Substitutions in an antibody Fv against a Massilia DUF2750 protein

The target is a DUF2750 domain-containing protein from Massilia: MAIDTRQVQAVVMLPGPQRYEYFIKRVAETRTVWSLYRNGWALAKKEDGTMVFPLWPDSDFAKICADYEWTGYAPQAFSLDELVGELLPQLEQDGIVTGVFYTPGARDVMPSAALLLRDLDDELKSQRNP

The starting Fv, with heavy (H:) and light (L:) chains each numbered sequentially and target residues left unprefixed, is: VH: QVQLVQSGAEVKKPGASVKVSCKASGYTLTFQDVNWVRQAPRQGLEWMGMINFEFGETRYAQKFKDRVTMTRDTSTSTVYMELSSLRSEDTAVYYCARGLPLESSPLGFHYWGQGTLVTVSS VL: DIVMTQTPLSLSVTPGQPASISCRSSESLLDDNGFTLLYWYLHKPGQPPQLLIYLASDRASGVPDRFSGSGSGTDFTLKISRVEAEDVGVYYCMQTLQDPYTFGGGTKVEIK

Predicted structure:
């Protein structure tokens, strides 16, 4: 399930919409999602004060951001079932948006938890009923 | 609608143990750190430690490390704090508290249980 | 342990007048990510503590705008622009930069 270094380099250079599509498909395929943890989960903040919960499709992508701006954080996995059944509903209730597939150069994909949940559900349905 | 509901008041003798429960209602604790804070009579607030609900990992204040144990039951969304070798100075109201799913609680403790009075007397 | 020192120990305030509470930490509360890990709580009798201010200056949801937090490094201030009867209680600052998390000694606010 791990990707090699050349794939990592190519994928991190994708524009935001393509990184979002990659995230959706990769997470639906592996049924695993990643974030960063150090005595609590990593967060970012938008200029308007809205808190952002970052998510990555693989540990290597999360690690790149940890080395860059979340010093001391380690990649931490959880299941797609935990993401859609527990985390996203909690984030929506608390007014926290998601940060999908941040890179050191781009933090431009920040869907609501409800929108991300819908897009993941749609992808899972399309895989079961092609 | 989000609630942390704690077990009821307890009266204990010195040397005994007490186990206080804290149950989430209206949500799960999967991505939460649950903290325990106490207040003795006429005293300030004192942090005792925390448990990460997903991983079961704990951090205890050094003052309590040898006497406190925090555990969780994932099936019931419940956290437990057990304090052993009770002394009269352990008489206090014990609170469970959680923040948002955040690093080192950077948003503070947004949700608190109602508190549990533990009285330690001869 | 990071020591949190609050002043004054108590305030008696005429309704509608401002109040100011000071908190000083023994070490800087600025973390590696640029957040200042300082929080203010109000503890009213018979209720659990209520979060007022997080990250030194951000108001928690539902907290009136008469409450404001400021400060950096080791010196922090909570201001109440116009004290109301419902603001009576004990105010605590807290840090989460290091274990154990520590609170200030509290400042009791009363209406005179």
């Amino acid at each position: 399930m791990a990707i090699d270094t050349r794939q990592v380099q190519a994928v991190v250079m994708l524009p935001g919409p393509q990184r979002y599509e990659y995230f959706i498909k990769r997470v639906a395929e592996t049924r695993t999602v990643w974030s960063l943890y150090r005595n609590g989960w990593a967060l970012a903040k938008k200029e308007d004060g809205t808190m952002v919960f970052p998510l990555w499709p693989d540990s290597d992508f999360a690690k790149i951001c940890a080395d860059y701006e979340w010093t001391g954080y380690a990649p931490q996995a959880f299941s797609l079932d935990e993401l859609v059944g527990e985390l996203l509903p909690q984030l929506e209730q608390d007014g926290i948006v998601t940060g999908v597939f941040y890179t050191p150069g781009a933090r431009d994909v920040m869907p609501s938890a409800a929108l991300l949940l819908r897009d993941l559900d749609d992808e899972l349905k399309s895989q079961r009923n092609p | 609608q989000v609630q942390l509901v704690q077990s009821g008041a307890e009266v204990k003798k010195p040397g005994a143990s007490v186990k206080v429960s804290c149950k989430a209602s209206g949500y799960t604790l999967t991505f939460q750190d649950v903290n325990w804070v106490r207040q003795a009579p006429r005293q300030g607030l004192e942090w005792m430690g925390m448990i990460n609900f997903e991983f079961g990992e704990t951090r205890y204040a050094q003052k309590f490390k040898d006497r406190v144990t925090m555990t969780r039951d994932t099936s019931t969304s419940t956290v437990y704090m057990e304090l052993s070798s009770l002394r009269s100075e352990d008489t206090a109201v014990y609170y469970c508290a959680r923040g948002l799913p955040l690093e080192s609680s950077p948003l503070g403790f947004h949700y608190w249980g109602q508190g549990t009075l533990v009285t330690v007397s001869s | 342990d990071i020591v949190m020192t609050q002043t004054p120990l108590s305030l008696s305030v005429t309704p509608g007048q401002p109040a100011s509470i000071s908190c000083r930490s023994s070490e800087s509360l600025l973390d590696d990510n640029g957040f200042t890990l300082l929080y203010w709580y109000l503890h009213k009798p018979g209720q659990p503590p209520q979060l007022l201010i997080y990250l030194a200056s951000d108001r928690a949801s539902g907290v009136p705008d008469r409450f404001s937090g400021s400060g950096s490094g080791t010196d922090f201030t909570l201001k109440i622009s116009r004290v109301e009867a419902e603001d009576v209680g004990v105010y605590y600052c807290m840090q989460t930069l290091q274990d154990p998390y520590t609170f200030g000694g509290g400042t009791k606010v009363e209406i005179k």

All structures and binding effects described here are computed predictions, and none has been measured.

1. Q: H:Phe55 rests against the target's Tyr37, Trp41 and Gln76, and H:Leu107 against Met51. Suppose H:Phe55→Thr/H:Leu107→Ile were present. Would the Fv become a poorer binder? A: Yes, a far poorer one by prediction, so the starting design stays the baseline. The model cannot place this variant reliably, leaving its contacts unknown. Losing the aromatic ring is a plausible cause, but neither substitution is tested alone.

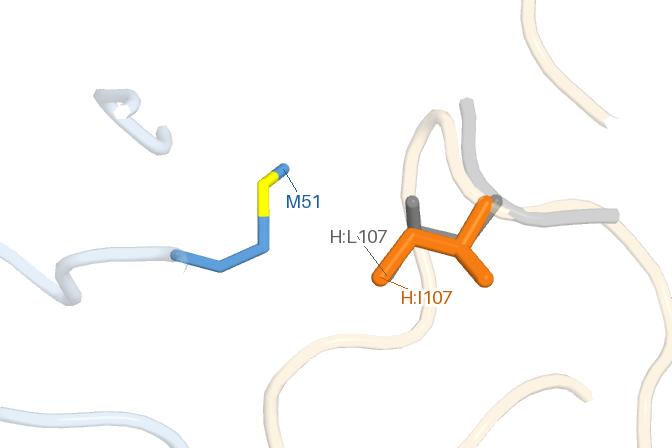
H:Leu107→Ile near Met51, with the variant laid onto the earlier pose, the old side chain gray, the new one orange and the target residue blue. These views use one predicted model apiece and draw its polar contacts as dashes; the description keeps to bonds found in a majority of the models.

2. Q: H:Pro101 only grazes Leu91, Asp94 and Ile96. Does H:Pro101→Ala make the Fv stickier to the target? A: Yes, it is predicted to be much stickier, and it becomes the baseline. The Fv shifts, H:Ala101 forms a backbone-to-backbone hydrogen bond with Trp41, and H:Glu103 gains a salt bridge to Arg38, although some polar contacts elsewhere are lost. Proline is rigid and has no amide hydrogen, so replacing it probably lets CDR-H3 pair with the target's backbone.

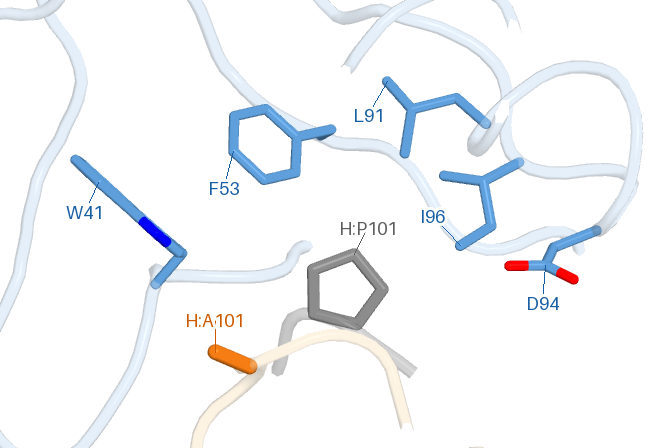
H:Pro101→Ala with Trp41, Phe53, Leu91, Asp94 and Ile96.

3. Q: H:Phe31, in CDR-H1, nestles among Trp41, Phe78, Glu82, Glu86 and Leu87. What's the binding verdict on H:Phe31→Ile? A: Unfavorable, with weaker predicted binding. Isoleucine keeps the hydrophobic neighbors and adds a backbone hydrogen bond to Trp41, but no longer lies against either glutamate. The shorter, branched side chain seems to underfill this pocket.

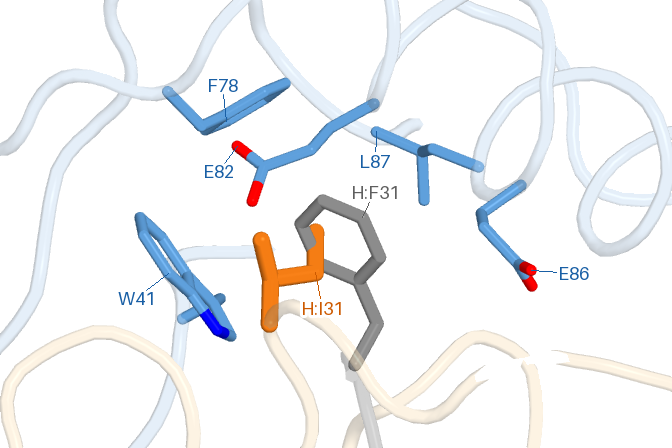
H:Phe31→Ile among Trp41, Phe78, Glu82, Glu86 and Leu87.

4. Q: The framework residue L:Tyr54 has no lasting contact with the target. Is the L:Tyr54→Phe variant a poorer binder than the baseline? A: No, it is modelled as about equivalent, and tyrosine stays. Phenylalanine merely brushes Met51, suggesting that the hydroxyl matters little at this edge of the interface.

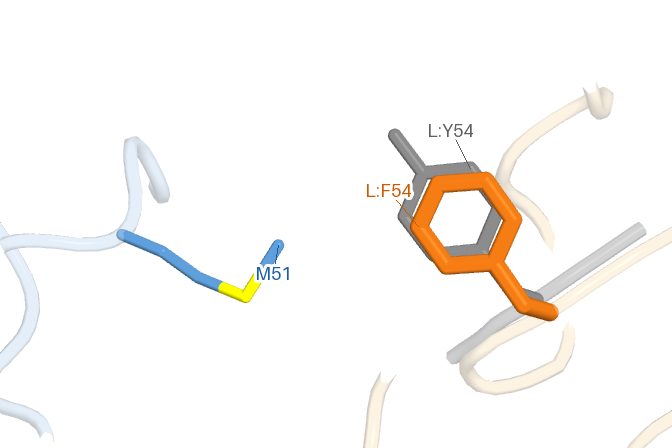
L:Tyr54→Phe beside Met51.

5. Q: L:Phe35, in CDR-L1, covers Leu43, Lys45 and Met51. Is binding gained or reduced with L:Phe35→Arg? A: Reduced, the prediction says. Arginine finds no stable partner, and CDR-H3 loses some packing on Met51 and Asp94. A positive charge probably sits poorly beside a lysine and two hydrophobic residues.

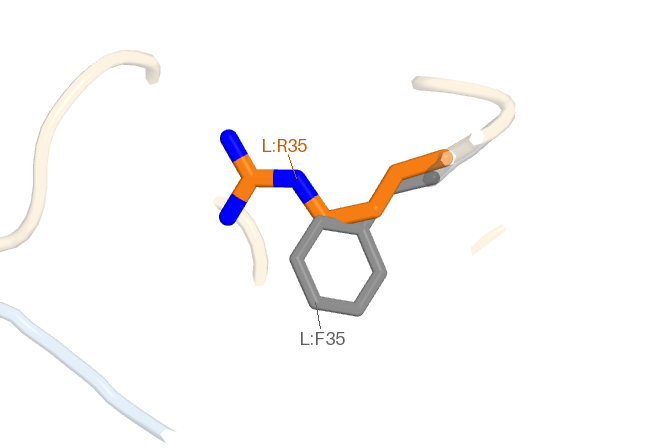
L:Phe35→Arg, with the old binder laid onto the new pose and no target residue near enough to draw.

6. Q: H:Glu103 forms a salt bridge with Arg38, lies along Asn39 and Gly40, and hydrogen-bonds to Tyr73 and, backbone to backbone, to Trp41. With H:Glu103→Ser in place, would the Fv be a poorer binder? A: No, it is predicted to be a better one, and serine joins the baseline. The salt bridge goes, but serine keeps the hydrogen bonds, adds another to the Trp41 backbone, and tucks against Gly40 and Tyr73. A close fit to this target loop appears to be worth more than the charge pair.

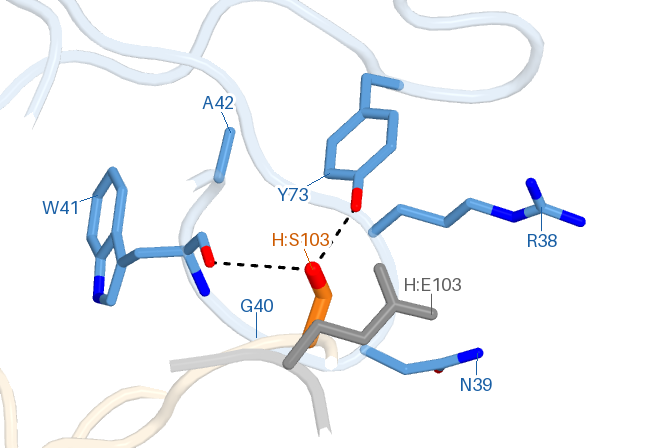
H:Glu103→Ser with Arg38, Asn39, Gly40, Trp41 and Tyr73.

7. Q: H:Leu102 touches Leu43, while H:Ser103 engages Gly40, Trp41 and Tyr73. Does H:Leu102→Val/H:Ser103→Leu make the Fv stickier? A: No, it is computed to be far less sticky. The pose changes, with valine meeting Trp41 and Phe53 and the new leucine meeting Trp41 and Leu43. The hydrogen bonds made by serine vanish, and greasy contact likely cannot replace them, though valine may share the blame.

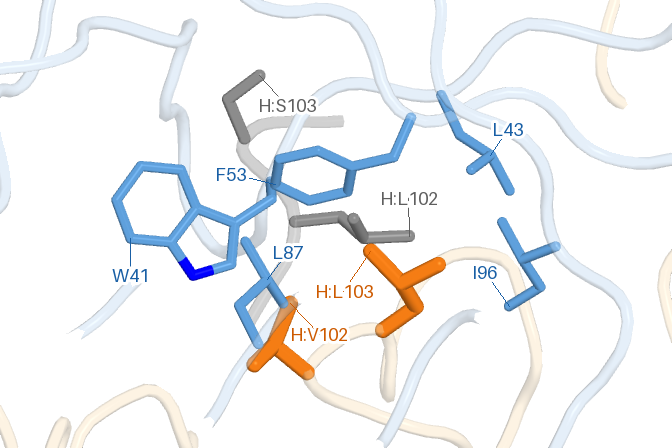
H:Leu102→Val/H:Ser103→Leu near Trp41, Leu43 and Phe53, with the old binder laid onto the new pose.

8. Q: In the baseline, H:Leu102 still leans on Leu43. What's the verdict on H:Leu102→Ala? A: Unfavorable, as modelled binding weakens. Alanine also reaches Leu43, and CDR-H1 contacts rearrange around Glu82, Glu86 and Gln90. The contacts offer no clear explanation, though a methyl group presumably buries less surface than leucine does.

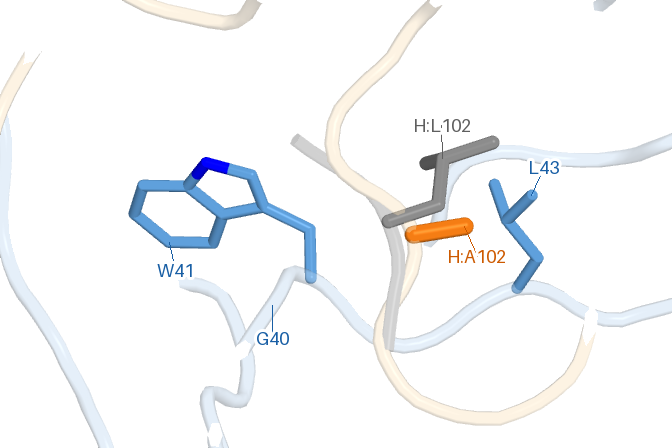
H:Leu102→Ala with Gly40, Trp41 and Leu43.

9. Q: H:Thr30 touches and hydrogen-bonds to Glu82, and its backbone bonds to Glu86. Is binding gained or reduced with H:Thr30→Arg? A: Predicted binding is reduced. Arginine makes a salt bridge with Glu82, bonds to the Ala77 backbone and lies against Phe78. However, H:Phe31 and H:Gln32 lose hydrogen bonds to Glu86, so accommodating the long side chain may cost the loop more than it gains.

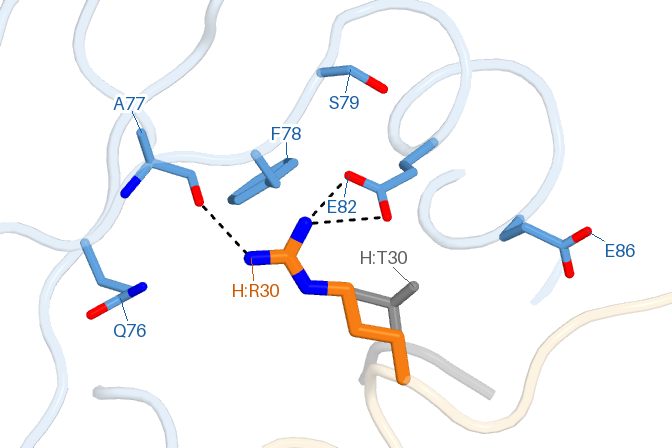
H:Thr30→Arg with Ala77, Phe78, Glu82 and Glu86.

10. Q: H:Phe31 fills the pocket lined by Trp41, Phe78 and Leu87, and H:Gln32 hydrogen-bonds to Glu86 and Gln90. Is the H:Phe31→Met/H:Gln32→Leu variant a poorer binder than the baseline? A: Yes, it is expected to be far poorer. In a shifted pose, methionine reaches the same residues as the ring did, but leucine has no steady partner. Losing both the flat ring and glutamine's polar tip could explain the drop, and this round cannot separate them.

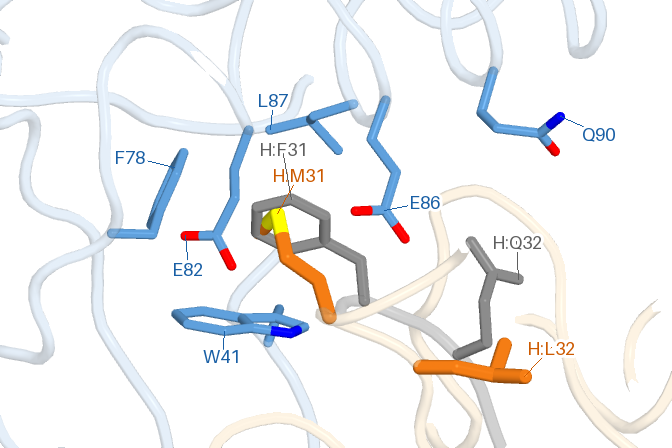
H:Phe31→Met/H:Gln32→Leu with Trp41, Phe78, Glu86, Leu87 and Gln90.

11. Q: H:Asn52, in CDR-H2, hydrogen-bonds to Tyr37. Suppose the Fv carried H:Asn52→Asp. Would it become a poorer binder? A: Yes, a poorer one in the model. The Tyr37 bond survives, while H:Thr30 loses its hydrogen bonds to Glu82 and Glu86. The local contact does not explain the result, but partly burying a new negative charge may be costly.

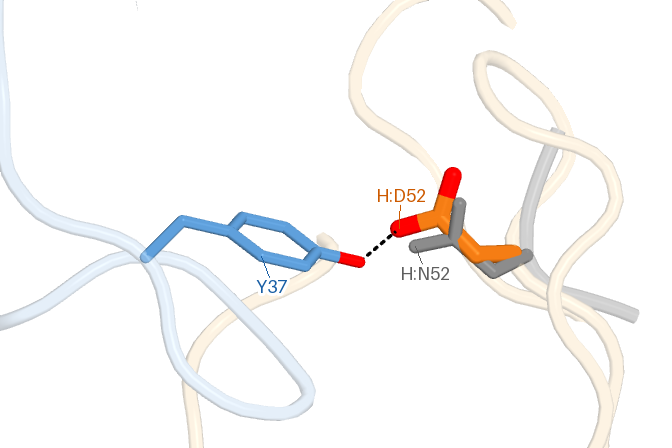
H:Asn52→Asp beside Tyr37.

12. Q: The baseline retains H:Phe31 in its pocket and H:Gln32 bonded to Glu86 and Gln90. Does H:Phe31→Met/H:Gln32→His make it stickier? A: No, much less sticky by prediction. Methionine contacts Trp41, Phe78 and Leu87 but neither glutamate, and histidine holds on to nothing consistently. Keeping H:32 polar is apparently not enough to rescue the pair, although each substitution's share remains unknown.

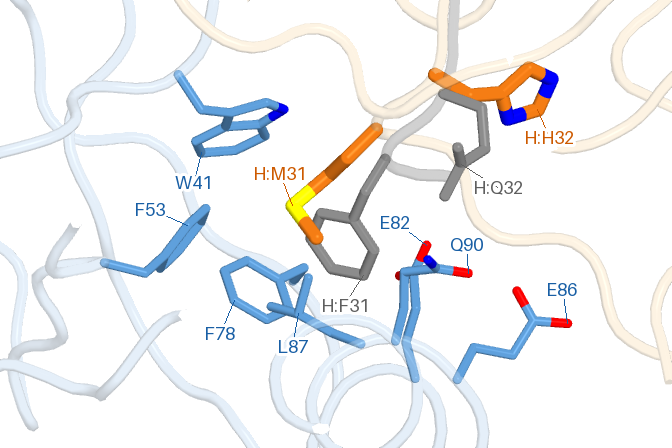
H:Phe31→Met/H:Gln32→His with Trp41, Phe78, Glu86, Leu87 and Gln90.

13. Q: H:Phe31 sits against Trp41, Phe78, Glu82, Glu86 and Leu87. What's the binding verdict on H:Phe31→Tyr, which adds a hydroxyl? A: Unfavorable, with far weaker predicted binding. Tyrosine hydrogen-bonds to Glu82 and, through its backbone, to Trp41, but the Fv moves and the ring no longer packs against Trp41 or Glu86. The pocket probably cannot accept a hydroxyl without displacing the ring.

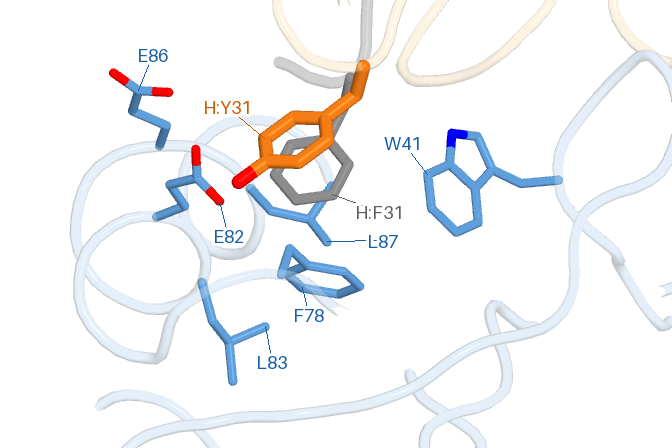
H:Phe31→Tyr among Trp41, Phe78, Glu82, Leu83, Glu86 and Leu87.

14. Q: H:Thr28 hydrogen-bonds to Glu86, which H:Leu29 only skims. Is the H:Thr28→Val/H:Leu29→Trp variant a poorer binder than the baseline? A: Yes, it is computed to be poorer. Both new residues make only glancing contact with Glu86. Valine resembles threonine in shape but lacks its hydroxyl, so the missing bond is one likely cause, and the bulky tryptophan may also disturb the loop.

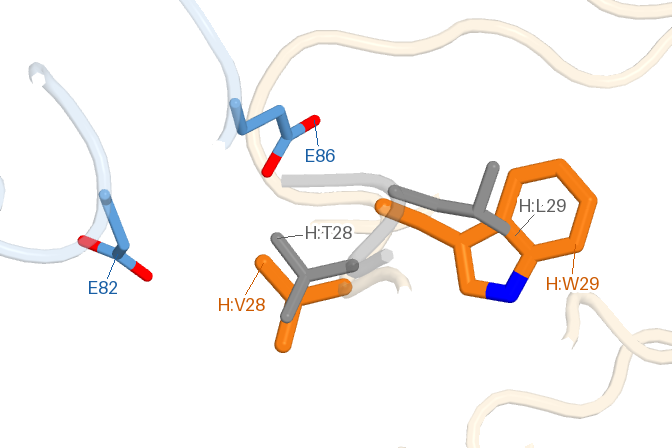
H:Thr28→Val/H:Leu29→Trp near Glu82 and Glu86.

15. Q: H:Gln32 reaches Glu86 and Gln90 with hydrogen bonds. Is binding gained or reduced with H:Gln32→Thr alone? A: Reduced, according to the model. Threonine makes no persistent contact, and H:Thr30 lets go of Glu82. Although polar, threonine is probably too short to span the gap to the target's helical surface.

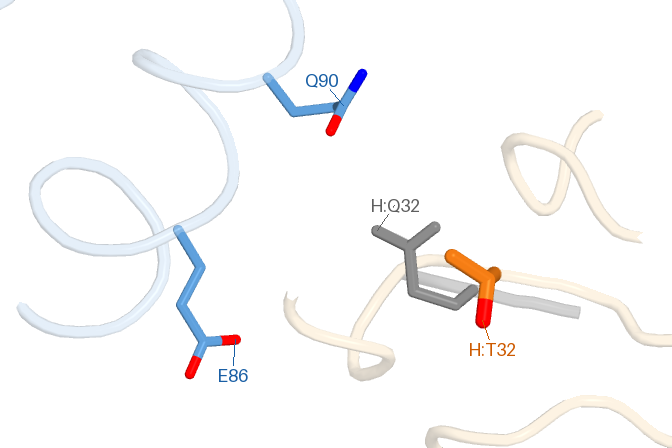
H:Gln32→Thr with Glu86 and Gln90.

16. Q: Neither H:Glu54 in CDR-H2 nor H:Ser105 in CDR-H3 touches the target consistently. Suppose H:Glu54→Met/H:Ser105→Asn were present. Would the Fv become a poorer binder? A: No, a better one by prediction, and both substitutions enter the baseline. Methionine settles against Trp41, while asparagine has no regular partner. H:Phe55 regains Trp41, H:Leu102 reaches Phe53 and H:Pro106 meets Leu43, although CDR-H1 gives up some hydrogen bonds. Covering Trp41 and removing a negative charge that began near Glu82 could both help, but the round does not isolate either substitution.

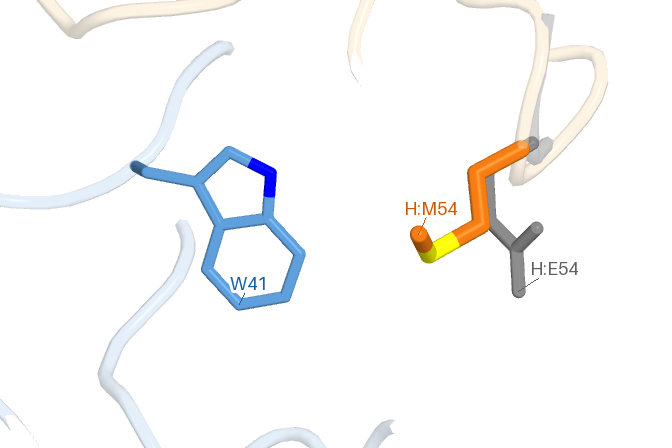
H:Glu54→Met beside Trp41.

The best design of the series carries H:Glu54→Met/H:Pro101→Ala/H:Glu103→Ser/H:Ser105→Asn. It has a confidently modelled interface and is predicted to bind far better than the start.

Its sequence is: VH: QVQLVQSGAEVKKPGASVKVSCKASGYTLTFQDVNWVRQAPRQGLEWMGMINFMFGETRYAQKFKDRVTMTRDTSTSTVYMELSSLRSEDTAVYYCARGLALSSNPLGFHYWGQGTLVTVSS VL: DIVMTQTPLSLSVTPGQPASISCRSSESLLDDNGFTLLYWYLHKPGQPPQLLIYLASDRASGVPDRFSGSGSGTDFTLKISRVEAEDVGVYYCMQTLQDPYTFGGGTKVEIK

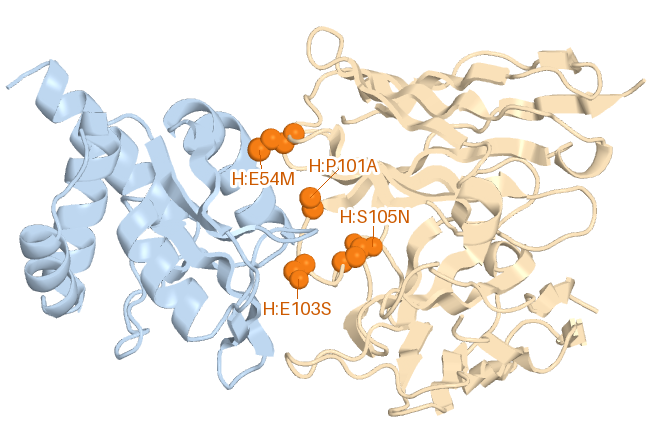
The whole final complex, with the target pale blue, the binder pale orange and side chains that differ from the start as orange spheres.

What does this target want from a binder? The predictions favor an interface built around Trp41, using both its side chain and its backbone. H:Phe31 fills the pocket that Trp41 forms with Phe78 and Leu87, and every variant replacing it fares worse. H:Met54 and H:Phe55 add hydrophobic cover, though each is changed only as part of a pair. Small residues at H:101 and H:103, here alanine and serine, suit backbone pairing with Trp41, and serine also bonds to Tyr73.

Around that center, the models favor neutral hydrogen-bonding side chains with the right reach: H:Thr28, H:Thr30 and H:Gln32 facing Glu82, Glu86 and Gln90, and H:Asn52 facing Tyr37. The patch around Leu43 and Met51 suits sizeable hydrophobic residues such as H:Leu102, H:Leu107 and L:Phe35.

The predictions argue against proline at H:101, a ring hydroxyl at H:31, shorter side chains at H:32 or H:102, and the charged residues tried at H:30, H:52, H:103 and L:35. Even where a salt bridge forms, as at H:30 and H:103, they prefer a smaller, neutral side chain.